# Editing a nanobody against a BolA-like protein

The target was a BolA-like protein from Mesangiospermae: MGVTKEQVKSSLTSKLNPAHLEVIDTSGGCGASFAIEIVSEQFEGKRLLERHRLVNSSLEEEMKEIHALSIKKALTPEQWKQQQESQVSKPAA

The starting nanobody, numbered sequentially like the target, was: QLQLVESGGGLVQAGGSMRLSCAASRNIEYQLMGWHRQAPGKQRELVAKIGYIRTYYADSVKGRFTISRDNTKNTVYLQMNSLKVEDTAVYYCAAERTINDETYWGQGTQVTVSS

Here is the predicted structure of the unmutated complex.
């Protein structure tokens, strides 16, 4: 009963309506471990811990089977845009 | 996994124009995208980057090349005008990904500028 990347994406999409979502199976395709990058308006006004709680609660059923979840980014769309813009204008050193 | 496929390369005379395309397998609206190139015997070098609004160009291509994107087609373009023999290279599309600290590359498309 492995959890698929598609199941994780579907649950996050339905509950958080993300502007950007990337999910990677970090267990070599076994569905035991995932990394997530998510951008959602629903993170507005929330501290990082609160954002992580929203992600975890959006995956309540999947978390019964998943051994590890790494939330690499949990940003608002505005935070994501600002991050991209600063990286465009910064050459490597 | 995000996959990138470049197209549009080929042989062109100096002074000519060419447009490269990079089709992405997923939505790239919020993805920092770029074009790089590698000439024979040289290291791969950044040509242009595009974020949400801002663009960046290497000095050697400013005023001649334009990077753009069409998010409805998940495609990034590089319009190359006033081409020089020095622009001859394999051109690679890149997505700078911060998840797992990876950059995703296409397979490249050859651009050859003849005099």
């Amino acid at each position: 009963m492995g959890v698929t990347k598609e199941q994780v994406k579907s649950s996050l999409t339905s509950k958080l309506n993300p502007a950007h979502l990337e999910v990677i199976d970090t267990s070599g395709g076994c569905g035991a471990s995932f990394a997530i990058e998510i951008v959602s308006e629903q993170f507005e006004g929330k501290r990082l811990l609160e954002r992580h709680r929203l992600v975890n609660s959006s995956l309540e059923e999947e978390m019964k089977e998943i051994h590890a979840l790494s939330i690499k980014k949990a940003l608002t769309p505005e935070q994501w845009k600002q991050q991209q813009e600063s990286q465009v204008s910064k050459p490597a050193a | 996994q995000l996959q990138l496929v470049e197209s549009g390369g080929g042989l062109v005379q100096a002074g000519g124009s060419m447009r490269l395309s990079c089709a992405a397998s997923r939505n790239i609206e919020y993805q920092l995208m770029g074009w790089h190139r590698q000439a024979p015997g040289k290291q791969r070098e950044l040509v242009a980057k595009i974020g949400y609004i801002r663009t960046y160009y290497a000095d050697s291509v400013k005023g001649r090349f334009t990077i753009s994107r069409d998010n409805t087609k998940n495609t990034v373009y590089l319009q190359m005008n006033s081409l020089k023999v020095e622009d001859t290279a394999v051109y690679y599309c890149a997505a700078e990904r911060t998840i797992n600290d990876e950059t995703y590359w296409g397979q490249g498309t050859q651009v050859t500028v003849s005099s």

All structures and shifts in binding described here were computed, and none was checked by experiment.

## 1. Arg54 to Phe

Arg54, in the nanobody's CDR2, lay against the target's helical residues Glu85 and Val88, with a backbone hydrogen bond to Glu85. Phenylalanine came out behind the starting design in the prediction. No reliable pose emerged, though losing a positive charge near Glu85 may have mattered.

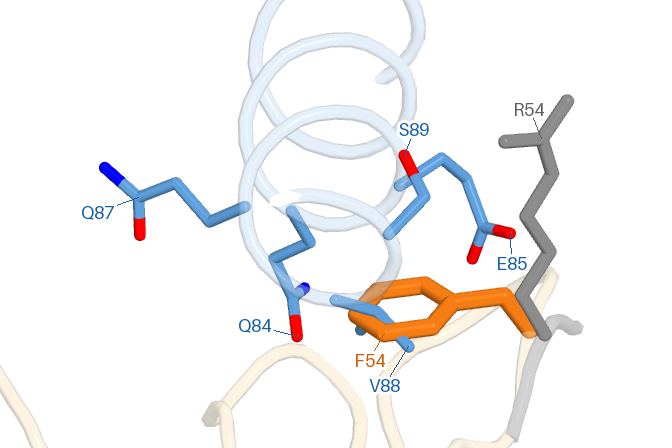
Arg54 to Phe is overlaid on the earlier pose near target Glu85 and Val88, with the old side chain gray, the new one orange and target residues blue. Throughout, dashed lines are the polar contacts of just the one model drawn; the text follows the consensus of the predictions, so the two can differ.

## 2. Tyr52 to Arg

Tyr52 of CDR2 rested on target Lys81 and Glu85, its backbone hydrogen-bonded to the latter. Arginine was predicted to be damaging. The complex could not be modelled with confidence; perhaps the ring was needed, or a positive charge sat poorly beside Lys81.

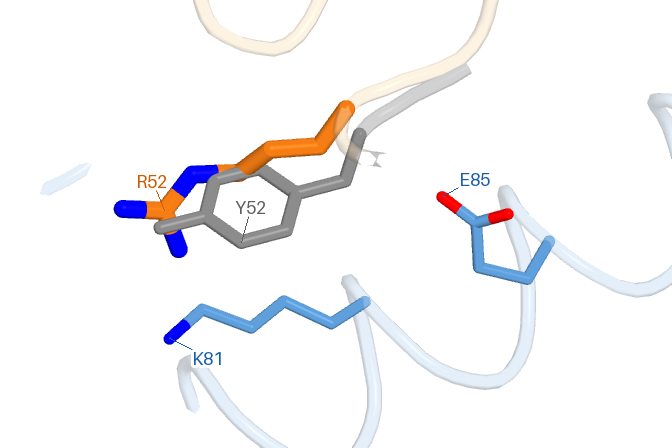
Tyr52 to Arg is shown with target Lys81 and Glu85.

## 3. Tyr30 to Met

In CDR1, Tyr30 touched target Ala19, His20, Trp80 and Lys81 and made backbone hydrogen bonds to Trp80 and Gln84. Methionine came out about level in the prediction, so the starting design remained the current lead. Met30 kept both bonds and traded Ala19 for target Pro77, suggesting that a flexible hydrophobic chain could stand in for the ring.

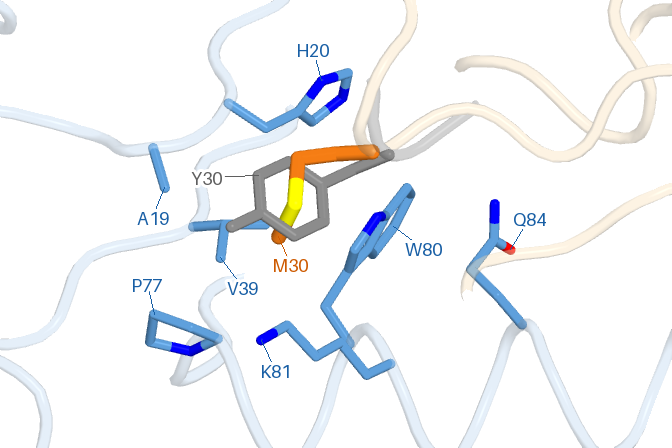
Tyr30 to Met is shown among target Ala19, His20, Pro77, Trp80 and Lys81.

## 4. Ile53 to Lys

Ile53 of CDR2 met the target only through a backbone hydrogen bond to Glu85. Lysine was predicted to be advantageous, and this design became the current lead. The contacts were unchanged and did not explain the gain, although longer-range attraction to Glu85 was plausible.

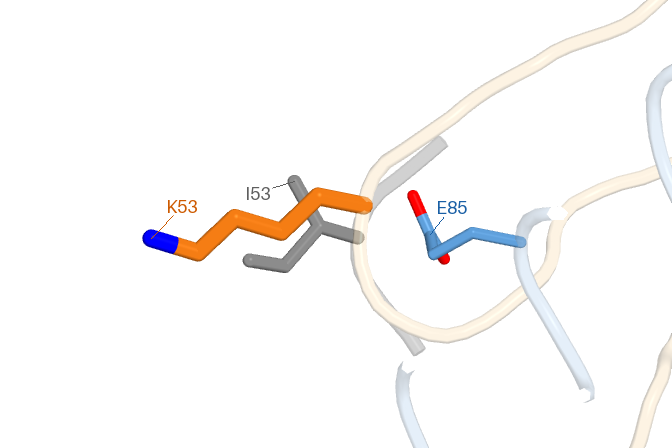
Ile53 to Lys is shown beside target Glu85.

## 5. Tyr30 to Met

With Lys53 in place, the nanobody's Tyr30 touched its earlier partners plus target Pro77. Methionine came out ahead in the prediction and was carried forward. It kept all of those contacts except Pro77. Elsewhere, binder Ile99 gained a backbone hydrogen bond to target Glu37 while leaving Lys72, and binder Arg26 no longer sat near the like charge of target Lys9. The benefit may have come from this wider settling of the loops.

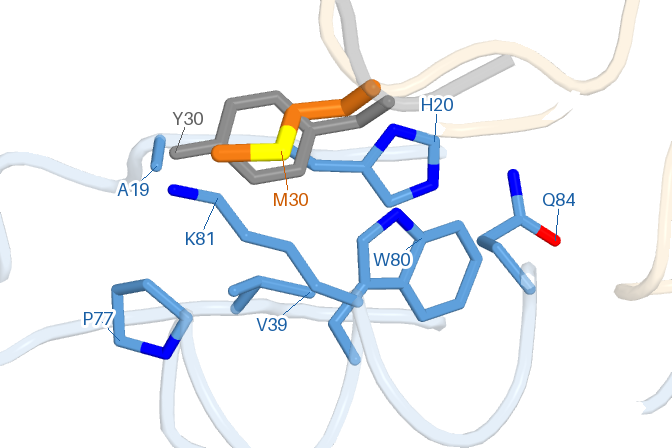
Tyr30 to Met is shown with target Ala19, His20, Trp80 and Gln84.

## 6. Tyr52 to Phe

The nanobody's Tyr52 still leaned on target Lys81 and Glu85. Removing its hydroxyl was predicted to be tolerated, without displacing the current lead. Phe52 kept those contacts and added target Gln84. Taken with the arginine result, this suggested that the ring mattered more than the hydroxyl.

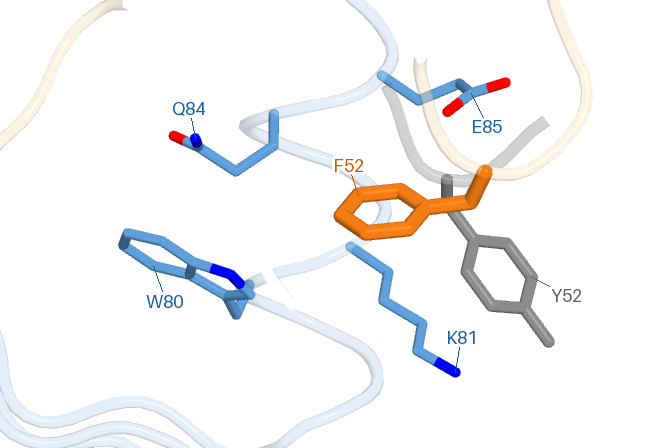
Tyr52 to Phe is shown against target Lys81, Gln84 and Glu85.

## 7. Ile99 to Tyr

Ile99 of CDR3 sat on the target's strands, touching Glu22, Ile24, Ala35, Ile36 and Glu37. Tyrosine fell far behind the current lead in the prediction. It gave no trustworthy pose, probably because a long ring could not fit where the compact, branched chain had nestled.

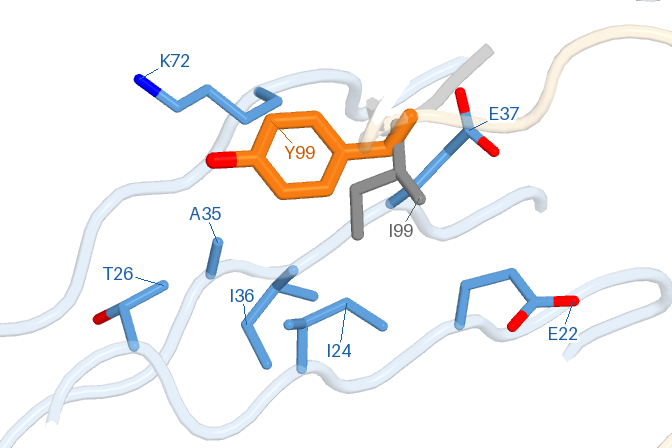
Ile99 to Tyr is shown among target Glu22, Ile24, Ala35, Ile36 and Glu37.

## 8. Lys49 to Gln

Lys49 of CDR2 touched target Val88 and hydrogen-bonded to the backbone of Gln87 and Lys90. The prediction put glutamine behind. Gln49 bonded to the backbone of target Ser89 instead, and binder Arg97 lost its salt bridge to target Glu22. Lysine's reach and charge may have better suited the exposed carbonyls at the helix end.

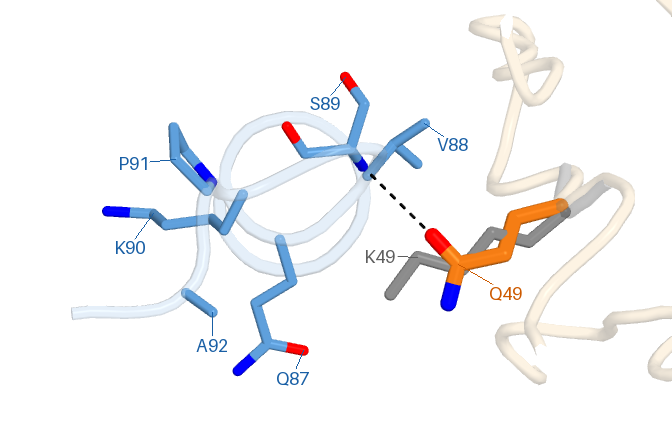
Lys49 to Gln is shown with target Gln87, Val88, Ser89 and Lys90.

## 9. Leu32 to Trp

Leu32 of CDR1 made a hydrophobic contact with target Val88. Tryptophan was predicted to be severely damaging. With no dependable model of the complex, the likeliest reading was that the indole was too bulky to lie against the helix.

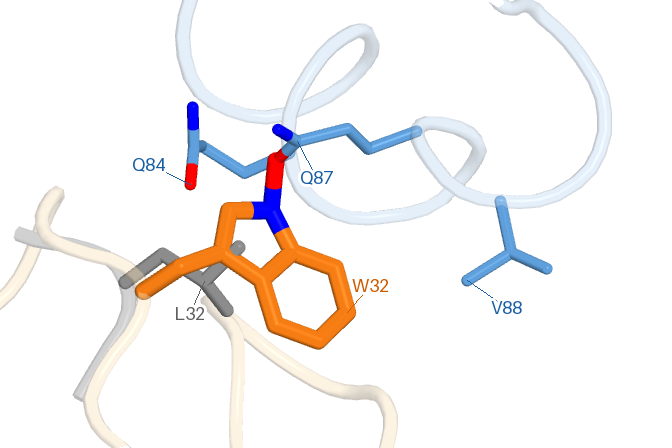
Leu32 to Trp is shown near target Gln84, Gln87 and Val88.

## 10. Gly51 to His

Gly51 of CDR2 only grazed target Glu85 and Val88. Histidine came out far behind in the prediction. The nanobody's placement became uncertain, hinting that glycine's lack of a side chain had let the helix approach closely.

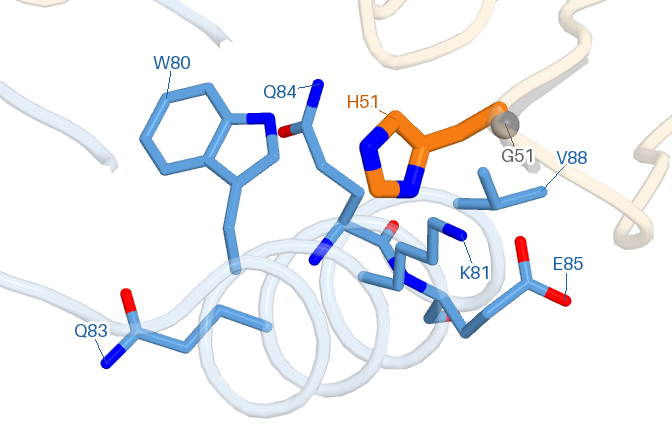
Gly51 to His is overlaid on the earlier pose near target Gln84, Glu85 and Val88.

## 11. Gln31 to Tyr

Gln31 of CDR1 made only glancing contact with target His20 and Gln84. The edit to tyrosine was predicted to do heavy damage. No convincing pose was found; a large ring may have crowded the loop against the target.

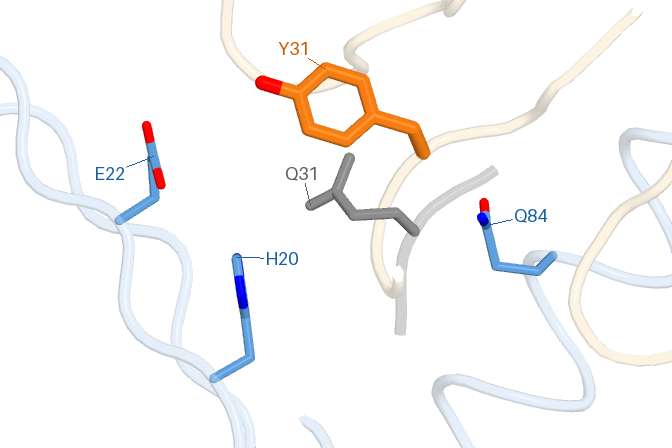
Gln31 to Tyr is shown with target His20, Glu22 and Gln84.

## 12. Lys53 to Ala

The nanobody's Lys53 still made just its backbone hydrogen bond to target Glu85. In the prediction, alanine trailed the current lead by a wide margin. That bond survived, but binder Tyr52, Arg54 and Arg97 lost interactions with target Glu85, Val88 and Glu22, respectively. Since lysine had outdone both isoleucine and alanine, its charge probably helped position CDR2.

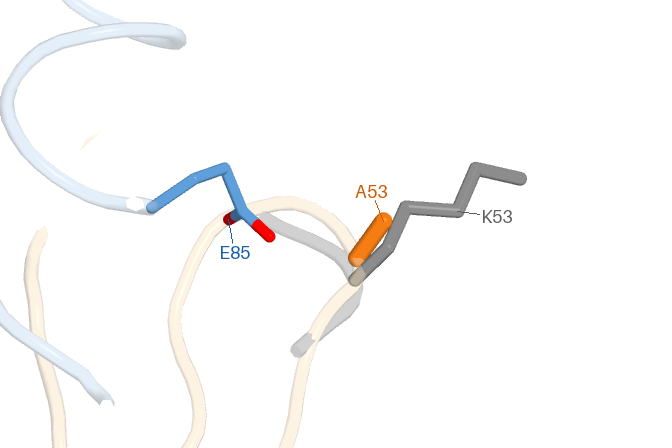
Lys53 to Ala is shown beside target Glu85.

## 13. Arg54 to Phe

In the current lead, which carried Met30 and Lys53, Arg54 retained its original contacts with target Glu85 and Val88. Phenylalanine was predicted to be advantageous and was kept. Its ring spread over target Gln84, Glu85 and Val88, while binder Tyr52 moved to target Pro77 and binder Lys53 reached target Lys81. The same edit had come out behind in design 1, so perhaps Lys53 now supplied the loop's positive charge, freeing position 54 for hydrophobic packing.

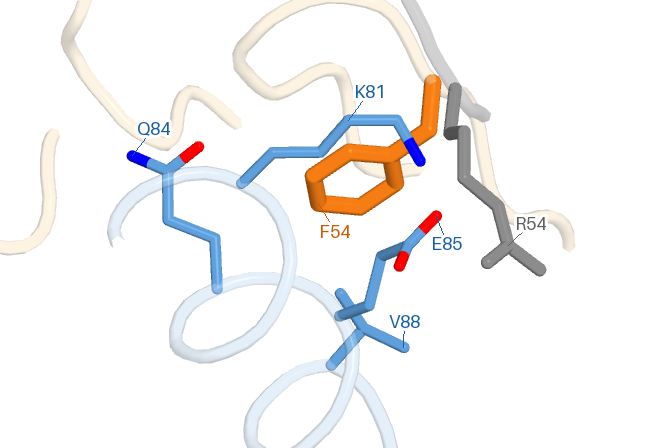
Arg54 to Phe is shown with target Lys81, Gln84, Glu85 and Val88, the earlier binder overlaid on the new pose.

## 14. Phe54 to Thr

The nanobody's Phe54 covered Gln84, Glu85 and Val88 on the target helix. Threonine landed far behind in the prediction. It yielded no reliable pose, presumably because a short polar chain offered neither phenylalanine's broad surface nor arginine's reach.

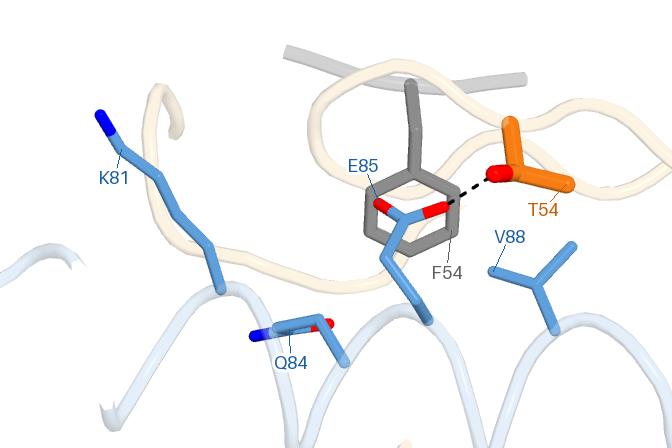
Phe54 to Thr is shown against target Lys81, Gln84, Glu85 and Val88.

## 15. Gln31 to Val

Binder Gln31 now brushed target His20, Glu22 and Gln84. Valine came out ahead in the prediction and joined the current lead. It merely skimmed Gln84, so contacts did not account for the gain. A small, beta-branched residue may have steadied CDR1 without the crowding suspected for tyrosine.

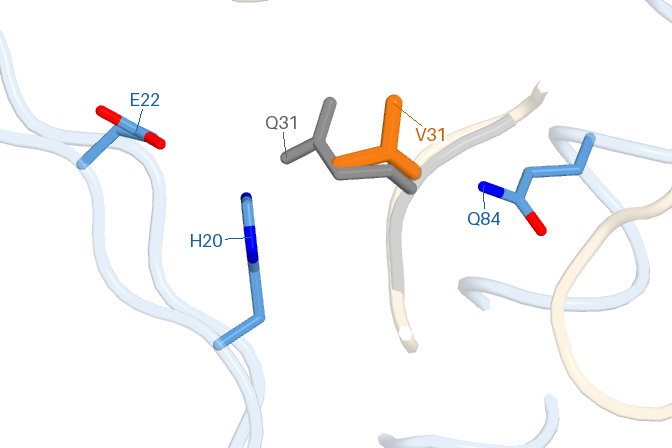
Gln31 to Val is shown with target His20, Glu22 and Gln84.

## 16. Gly51 to Pro

The nanobody's Gly51 lay in faint contact with target Gln84. Proline was predicted to be highly damaging. Pro51 pressed on target Trp80 and Gln84, the nanobody shifted, and its Met30 lost the backbone hydrogen bonds to both. As with histidine, the loop seemed to need glycine's small size or backbone freedom.

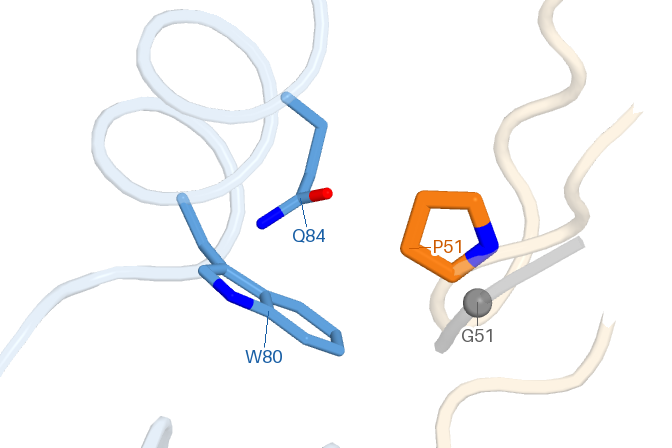
Gly51 to Pro is shown near target Trp80 and Gln84, the earlier binder overlaid on the new pose.

## What the predictions favor

Design 15 was the best overall, combining Tyr30 to Met, Gln31 to Val, Ile53 to Lys and Arg54 to Phe. It came out far ahead of the start in the prediction, with a confidently modelled interface.

Its sequence was: QLQLVESGGGLVQAGGSMRLSCAASRNIEMVLMGWHRQAPGKQRELVAKIGYKFTYYADSVKGRFTISRDNTKNTVYLQMNSLKVEDTAVYYCAAERTINDETYWGQGTQVTVSS

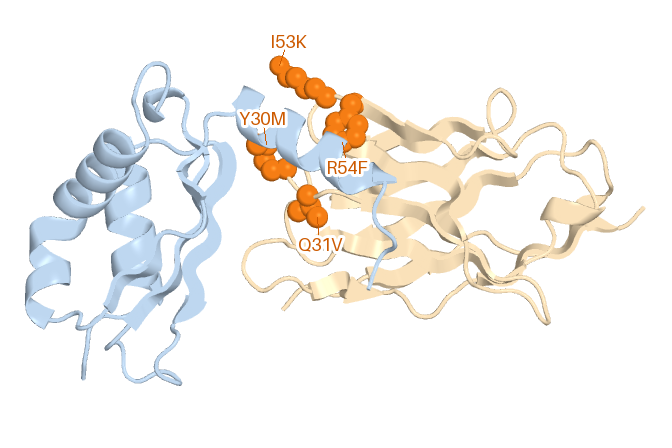
The final complex is shown with the target pale blue, the binder pale orange and the side chains that differ from the start as orange spheres.

Along the target's helix, from Pro77 to Val88, the predictions favored an aromatic ring at binder position 52, lysines at 49 and 53, and phenylalanine at 54, with the untested Tyr56 also resting on target Val88. In CDR1 they favored methionine at 30, spanning target His20 and Trp80, beside a compact valine at 31. Context mattered: Met30 helped only once Lys53 was present, and Phe54 helped in a design carrying both.

On the target's strands, the modelled interface used the nanobody's branched, hydrophobic Ile99. Around it, binder Arg26 and Arg97 formed salt bridges to target Glu22, and binder Thr98 hydrogen-bonded to target Glu37, though those three were never edited.

The predictions argued against large rings at binder positions 31, 32 and 99, arginine at 52, threonine at 54, giving up either lysine, and replacing Gly51. Positions 31 and 51 hardly touched the target, yet both appeared to be best kept small.